The binder covers a mostly helical surface of a bacteriocin immunity protein from Clostridium, where several glutamates lie beside a patch of leucine and isoleucine side chains.

Target sequence: MKREKISIEEQAELLLNEFKEMYEPKNKIIDEIILKEQNNLSKGEIPQVVLKHVVVAIYRVVFIEKVTVGDSAYKLLQRMDKLSRSNGWLPFGIVNPF

The binder is a nanobody, starting from this sequence: EVQLVESGGGLVKPGGSLRLSCAASGFSVSLFIIAWFRQAPGKEREFVSKIRVRGRTRYADSVKGRFTISRDNAKNSLYLQMNSLRAEDTAVYYCAKESPLELGDYGIWGQGTLVTVSS

Predicted complex (target, then binder):
């Protein structure tokens, strides 16, 4: 069965949306990081860069401030990190040659 | 609390039309991939239609051209307009939210609404 393909940009959007809604306990600094990077993504920033910024910044908060985001949210961060290293990105304005 | 509540099911004659609604709470329908599924008596649940964040839609072959998925962000609701209904469309219809962790995986489901197509 062929799976529906969605862009790395849309995958990043979905992951950021889910993380912001589900992570617990809520944290003002983490919310600000997510909102800033959601805005960067909507402005056309490279999705892998946006996701890398999110992952690095949130793990820094978790580690330094000794807070948690919850087990399910850590899974979302792991997925963001994996996606940030992918080669599936298509730059804005480039026609898919395939 | 994250919830999906379907409504609009009922009894309709073949060739008729019906509009299903799915009211979401605890999350914004505009931010996720939301889908309709159905389950007929004695059969496995099957995909009907879905709508992506950017509005692109997908339909099962059996309903293409007869069913239309849409959403209303202001009402935080998803709709399924079902036209030219057939007896084979008789089923409990569910809406579900797709998980971003694995596309095609649905973790949140509504309770379902029964659609009966009968003479």
């Amino acid at each position: 069965m062929k799976r529906e393909k969605i862009s790395i940009e849309e995958q990043a959007e979905l992951l950021l949306n889910e993380f912001k809604e589900m992570y617990e306990p809520k944290n003002k600094i983490i919310d600000e990081i997510i909102l800033k990077e959601q805005n960067n993504l909507s402005k056309g920033e490279i999705p892998q860069v946006v996701l890398k910024h999110v992952v690095v910044a949130i793990y820094r908060v978790v580690f330094i401030e000794k807070v948690t985001v919850g087990d399910s949210a850590y899974k979302l961060l792991q997925r963001m990190d994996k996606l940030s290293r992918s080669n599936g990105w298509l730059p804005f304005g480039i026609v898919n040659p395939f | 609390e994250v919830q999906l509540v379907e409504s609009g099911g009922g009894l309709v004659k073949p060739g008729g039309s019906l509009r299903l609604s799915c009211a979401a709470s605890g999350f914004s329908v505009s931010l996720f991939i939301i889908a309709w599924f159905r389950q007929a008596p004695g059969k496995e649940r099957e995909f009907v239609s879905k709508i992506r964040v950017r509005g692109r839609t997908r339909y099962a072959d059996s309903v293409k051209g007869r069913f239309t998925i849409s959403r209303d962000n202001a009402k935080n609701s998803l709709y399924l307009q079902m036209n030219s209904l057939r007896a084979e469309d008789t089923a409990v219809y569910y809406c579900a939210k797709e998980s971003p962790l694995e596309l095609g995986d649905y973790g949140i489901w509504g309770q379902g609404t029964l659609v009966t197509v009968s003479s």

Residues are numbered sequentially along each chain, without an antibody scheme. Of the three binding loops, CDR1 initially sits by target Asn17 and Glu21, CDR2 by Glu4 and Glu10, and CDR3 across Ile6, Leu14, Leu15 and Leu76. All structures and effects on binding here come from a computational model, and none is measured. Each variant is made from, and compared with, the best design so far, called the template.

## Variant 1: position 97

Q: What does K97R, an exchange of positive side chains in CDR3, do?

A: It is predicted to bind worse. Binder Lys97 forms a salt bridge with target Glu18. Arginine keeps the charge, but the variant cannot be placed reliably on the target, so its contacts offer no explanation.

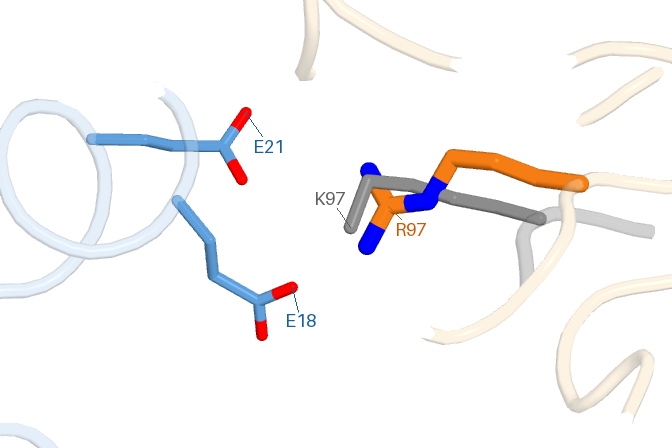
K97R near target Glu18 and Glu21, with the old side chain in gray, the new one in orange and target residues in blue. Only one of the repeated predictions is pictured each time, with dashes for its possible hydrogen bonds; the text goes by what most predictions agree on, which may be fewer bonds.

## Variant 2: position 102

Q: How does E102Y, which puts an aromatic ring in CDR3, fare?

A: It scores below the template. Binder Glu102 only grazes target Arg3, and the tyrosine variant has no dependable modelled position. So slight a contact does not explain the loss.

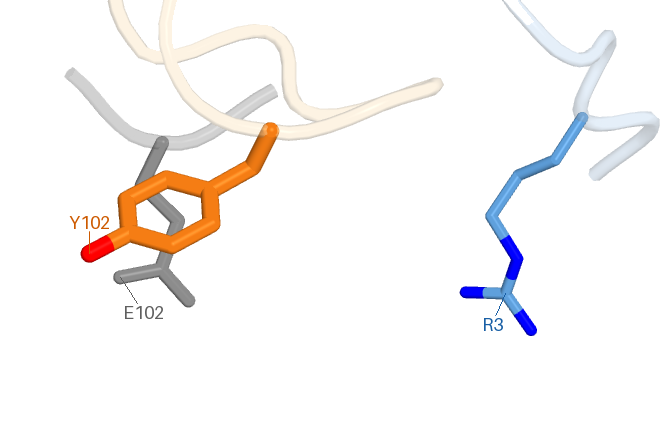
E102Y beside target Arg3.

## Variant 3: positions 31 and 54

Q: What follows from L31Y+R54H, in CDR1 and CDR2?

A: Predicted affinity falls. Binder Leu31 rests against target Asn17 and makes a backbone hydrogen bond to it, while binder Arg54 pairs with target Glu9. Mostly neutral histidine would replace that salt bridge poorly, but the new arrangement is uncertain and neither substitution is isolated here.

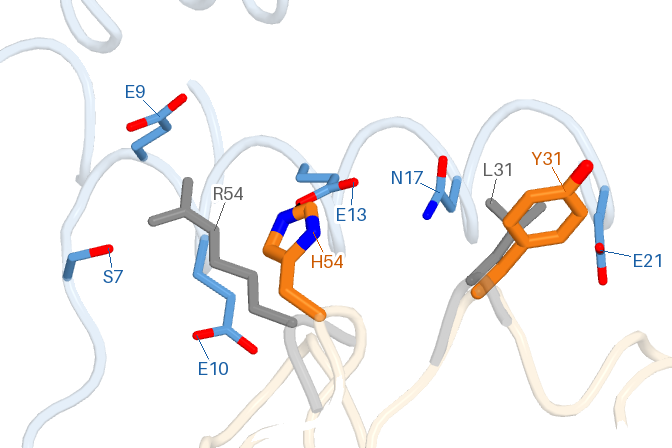
L31Y+R54H with target Glu9, Glu13, Asn17 and their neighbors.

## Variant 4: positions 32 and 52

Q: Does F32T+R52E, also in CDR1 and CDR2, help or hurt?

A: It is expected to hurt. Binder Phe32 lies over target Asn17, Glu18 and Glu21, and binder Arg52 forms salt bridges with target Glu4 and Glu10. No trustworthy complex emerges for the variant. Losing the ring, reversing the charge beside those glutamates, or both could be responsible.

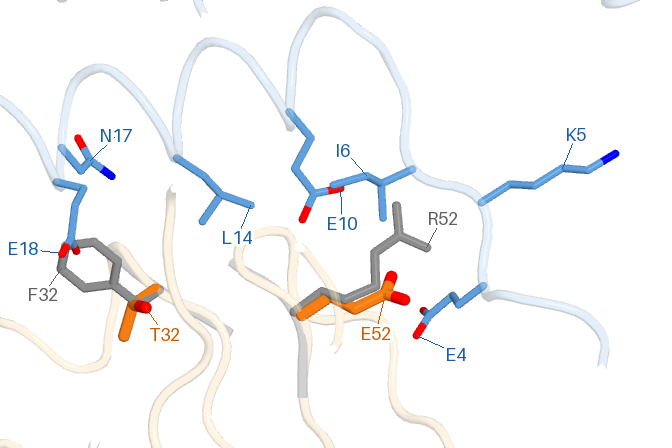
F32T+R52E laid onto the template's pose, near target Glu4, Glu10, Asn17 and Glu18.

## Variant 5: position 53

Q: What happens when V53L lengthens a CDR2 side chain by one carbon?

A: The variant ranks far better and becomes the template. Binder Val53 hardly reaches target Glu10, Glu13 and Leu14, whereas leucine settles against them. It probably fills a gap along the helix, where even glutamates offer nonpolar stems. The gain comes although binder Arg54 loses its salt bridge to target Glu9.

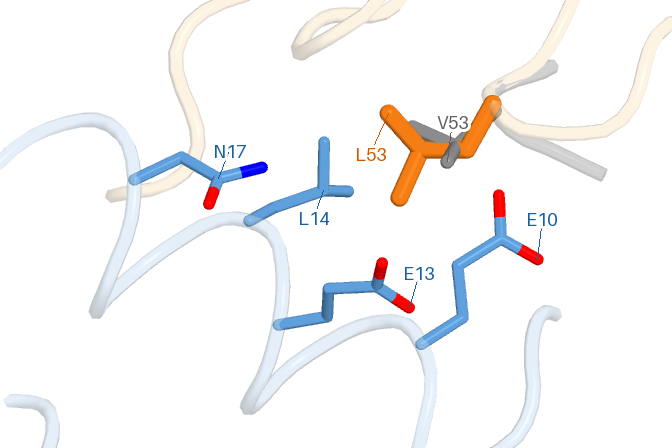
V53L among target Glu10, Glu13, Leu14 and Asn17.

## Variant 6: positions 58 and 100

Q: How does R58E+P100V, spanning CDR2 and CDR3, compare?

A: It scores above the template, and both substitutions are carried forward. Binder Val100 touches target Leu14, Leu15 and Glu18, as proline does. Binder Arg58 leans on target Glu4, while its replacement brings a like charge close, and binder Arg52 stops packing there. These contacts do not explain the gain. Valine may relax the loop's backbone, but neither substitution can be credited alone.

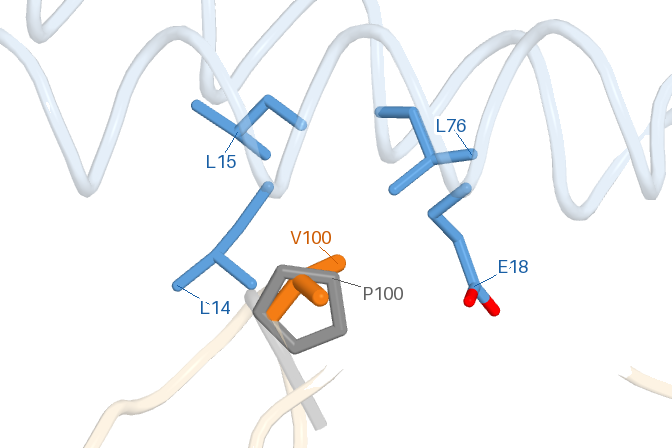
P100V with target Leu14, Leu15, Glu18 and Leu76.

## Variant 7: positions 31 and 56

Q: What is the effect of L31W+R56K, in CDR1 and CDR2?

A: The pair ranks worse. Binder Trp31 keeps leucine's contacts with target Asn17 and adds Lys20 and Glu21. The salt bridge from binder position 56 moves from target Glu10 to Glu4, and binder Val100 loses touch with target Leu15. These rearrangements may outweigh the ring's wider reach.

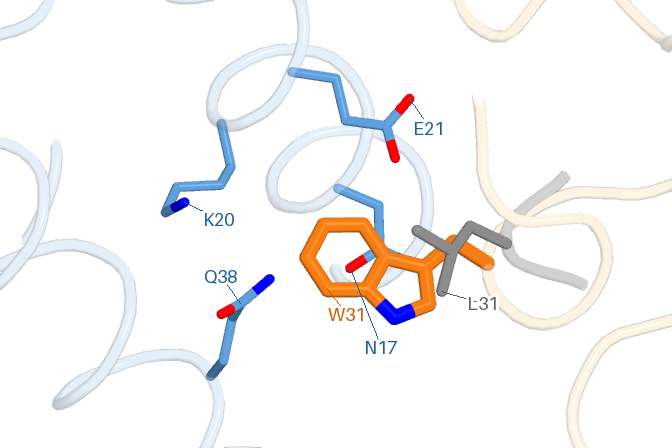
L31W near target Asn17, Lys20, Glu21 and Gln38.

## Variant 8: positions 31 and 33

Q: Where does L31H+I33V, both in CDR1, rank?

A: It ranks far worse. Binder His31 retains the contacts with target Asn17 and adds a hydrogen bond to Glu21, while binder Val33 still meets target Leu14. The contacts do not account for so large a drop, though both substitutions reduce hydrophobic character.

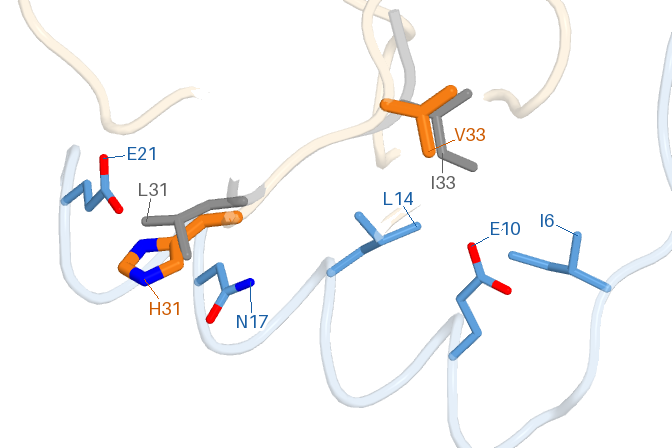
L31H+I33V with target Ile6, Leu14, Asn17 and Glu21.

## Variant 9: position 100

Q: What does V100F do in CDR3, opposite the target's leucines?

A: Predicted affinity falls. Like valine, binder Phe100 contacts target Leu14 and Leu15, and it also reaches Ile6 and Gln11 and makes backbone hydrogen bonds to Glu18 and Arg79. However, the nanobody shifts: its Leu103 leaves target Ile6 and Gln11, and its Leu101 trades target Arg79 for Ser72. The ring seems to gain contacts by displacing its neighbors.

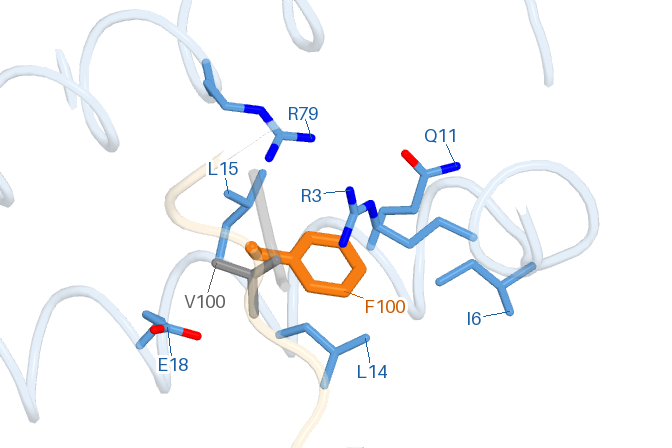
V100F among target Ile6, Gln11, Leu14, Leu15, Glu18 and Arg79.

## Variant 10: position 58

Q: How does E58Y, removing a negative charge from CDR2, turn out?

A: It is predicted to bind far worse. Binder Tyr58 lies against target Glu4 and ends the close approach of like charges, but binder Arg52 loses its salt bridge to that residue. Glutamate may help position the arginine, so an apparently awkward charge should be judged together with its surroundings.

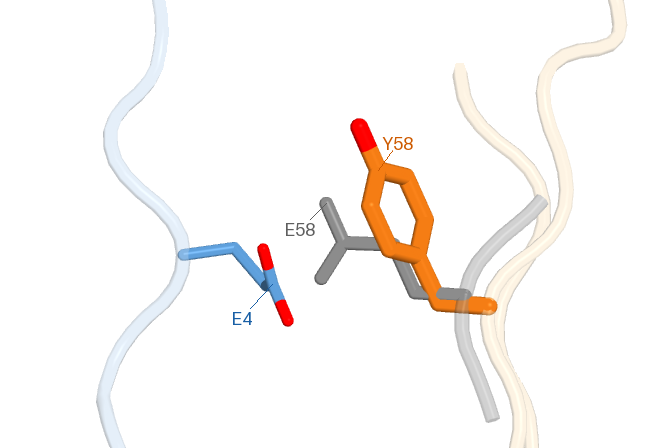
E58Y beside target Glu4.

## Variant 11: position 97

Q: What does K97R do in CDR3 of the current template?

A: It scores far below the template. The salt bridge from binder position 97 switches from target Glu18 to Glu21. Binder Phe32 loses contact with target Glu21, as does binder Leu101 with target Arg79. New polar bonds from binder Arg54 and Val100 apparently fail to compensate, suggesting that shape matters here as well as charge.

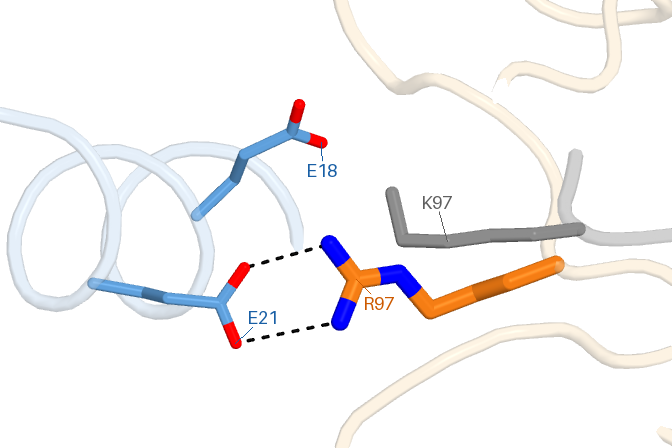
K97R with target Glu18 and Glu21.

## Variant 12: position 101

Q: What happens when L101E places a CDR3 acid near target Lys75 and Arg79?

A: Predicted affinity falls sharply. Binder Leu101 nestles against target Lys75, Leu76 and Arg79, whereas glutamate only brushes the last two and forms no salt bridge. Despite contacts gained by binder Ile33 and Arg54, the lost packing seems decisive. Lysine and arginine have long carbon chains that can favor a nonpolar partner.

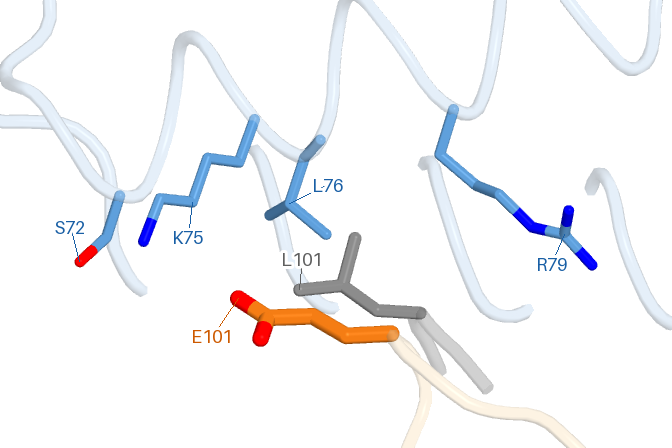
L101E near target Ser72, Lys75, Leu76 and Arg79.

## Variant 13: position 31

Q: How does the CDR1 substitution L31Y perform alone?

A: It is expected to hurt. Binder Tyr31 keeps leucine's packing and backbone hydrogen bond with target Asn17. The larger ring gains no new partner, and the contacts leave the decline unexplained.

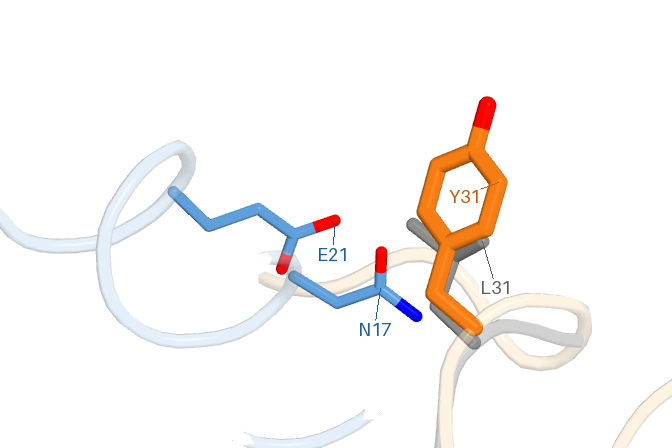
L31Y beside target Asn17 and Glu21.

## Variant 14: position 54

Q: Does R54Y in CDR2 change the ranking?

A: Yes, the variant ranks worse. In this template, binder Arg54 forms a salt bridge with target Glu13. Tyrosine touches and hydrogen bonds to the same glutamate, but a neutral partner probably suits this acidic stretch less than a positive one.

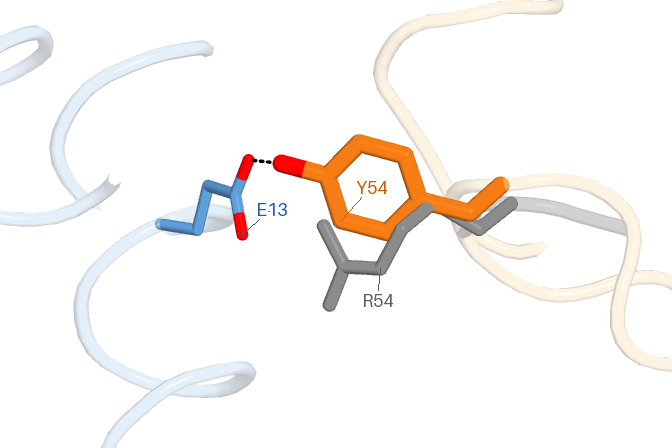
R54Y beside target Glu13.

## Variant 15: positions 32 and 103

Q: What comes of F32T+L103K, in CDR1 and CDR3?

A: The variant scores far below the template. Binder Phe32 covers target Asn17, Glu18 and Glu21, and binder Leu103 sits against target Ile6 and Gln11. With both replaced, the model finds no convincing placement. Lost nonpolar packing is a plausible cause, though each substitution's share is unknown.

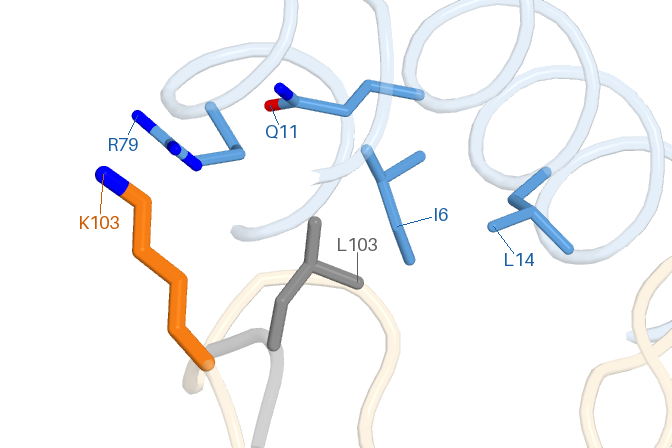
L103K laid onto the template's pose, near target Ile6, Gln11, Leu14 and Arg79.

## Variant 16: position 103

Q: How does L103F, a larger nonpolar side chain in CDR3, fare?

A: It is predicted to bind better and becomes the template. Binder Phe103 keeps leucine's contacts with target Ile6 and Gln11 and extends to Leu14. Binder Ile33 also gains target Ile6, although binder Leu101 slips off target Arg79. Fuller coverage of the hydrophobic patch likely explains the gain.

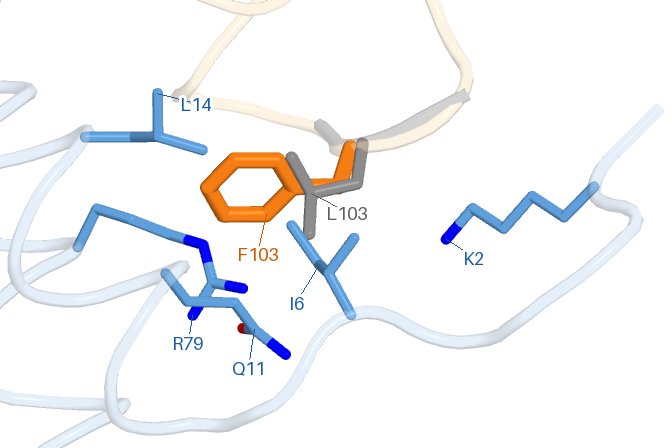
L103F among target Ile6, Gln11, Leu14 and Arg79.

## Variant 17: position 28

Q: What happens when S28G removes a small CDR1 side chain?

A: Predicted affinity is about unchanged, and the template keeps serine. Binder Ser28 hydrogen bonds to target Glu21, and glycine reaches the same residue through a backbone hydrogen bond, which may make the hydroxyl dispensable.

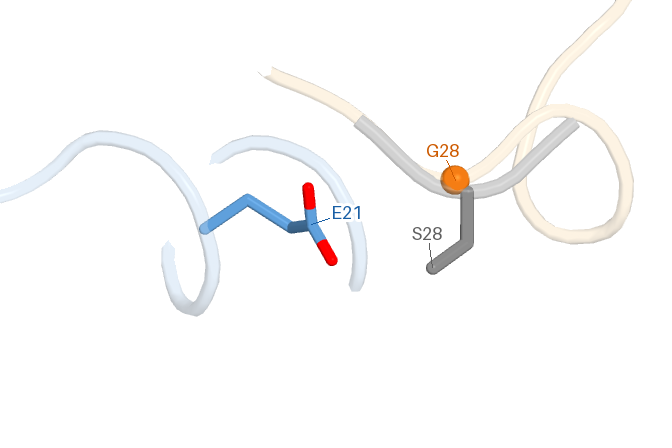
S28G beside target Glu21.

## Variant 18: position 97

Q: With binder Phe103 now in CDR3, how does K97R compare?

A: It ranks far worse. Where binder Lys97 pairs with target Glu18, arginine bridges to both Glu18 and Glu21, but binder Ser28 loses its hydrogen bond to the latter. Since the serine's hydroxyl seems dispensable, that hardly explains the large drop. Arginine's broader tip may simply fit less well.

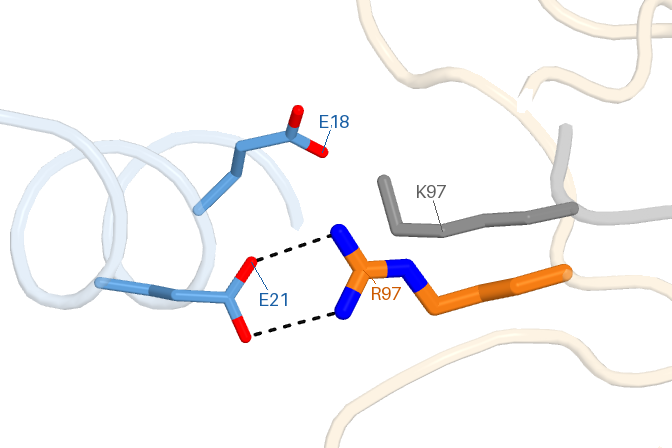
K97R near target Glu18 and Glu21.

## Variant 19: position 32

Q: What does F32R, trading a CDR1 ring for a positive charge, do?

A: Predicted affinity rises, and the substitution is kept. Binder Phe32 only packs against target Asn17, Glu18 and Glu21. Arginine still lies along that Glu18 and forms salt bridges with both glutamates. Matching their charge probably outweighs the loss of a backbone hydrogen bond between binder Leu53 and target Glu10.

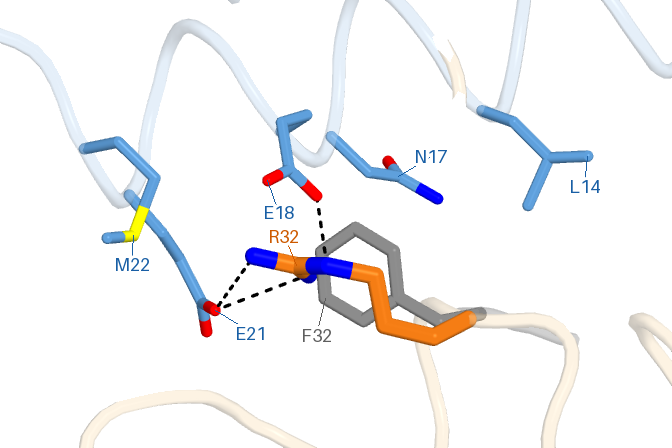
F32R with target Leu14, Asn17, Glu18, Glu21 and Met22.

## What this target wants from a binder

The best design overall carries F32R+V53L+R58E+P100V+L103F and is predicted to bind far better than the starting nanobody.

Its sequence: EVQLVESGGGLVKPGGSLRLSCAASGFSVSLRIIAWFRQAPGKEREFVSKIRLRGRTEYADSVKGRFTISRDNAKNSLYLQMNSLRAEDTAVYYCAKESVLEFGDYGIWGQGTLVTVSS

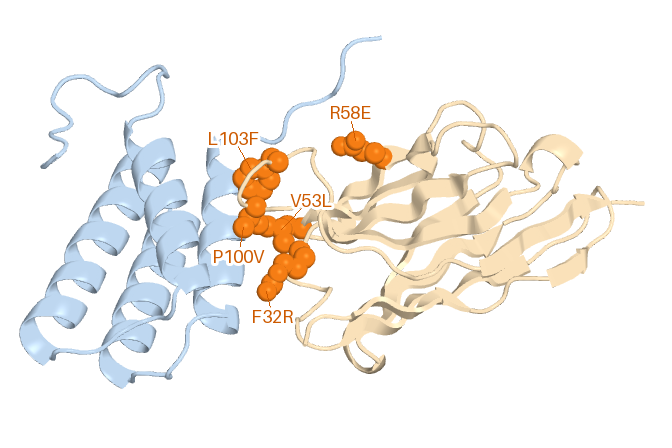
The whole final complex, with the target in pale blue, the binder in pale orange and side chains that differ from the start as orange spheres.

The predictions favor nonpolar side chains of well-matched size over target Ile6, Leu14, Leu15 and Leu76. On the binder, that means leucine rather than valine at 53, phenylalanine rather than leucine at 103, and leucine at 101, supported by Ile33 and Val100. Extra bulk is expected to help only where it fits, since phenylalanine at 100 shifts the modelled complex and ranks worse.

Around this patch, the predictions favor positive partners for the target's glutamates: binder Arg52 and Arg56 for target Glu10, binder Arg54 for target Glu13, binder Lys97 for target Glu18, and binder Arg32 for target Glu18 and Glu21. Binder position 58 is an exception, where glutamate ranks far better than tyrosine despite the nearby target Glu4. Leucine remains the preferred choice at binder position 31, while position 28 accepts serine or glycine.

The single substitutions that the predictions advise against are arginine at 97, which ranks worse in every template tried, glutamate at 101, phenylalanine at 100, and tyrosine at 31, 54, 58 or 102. Threonine at 32, glutamate at 52 and lysine at 103 are also suspect, although they appear only in paired substitutions.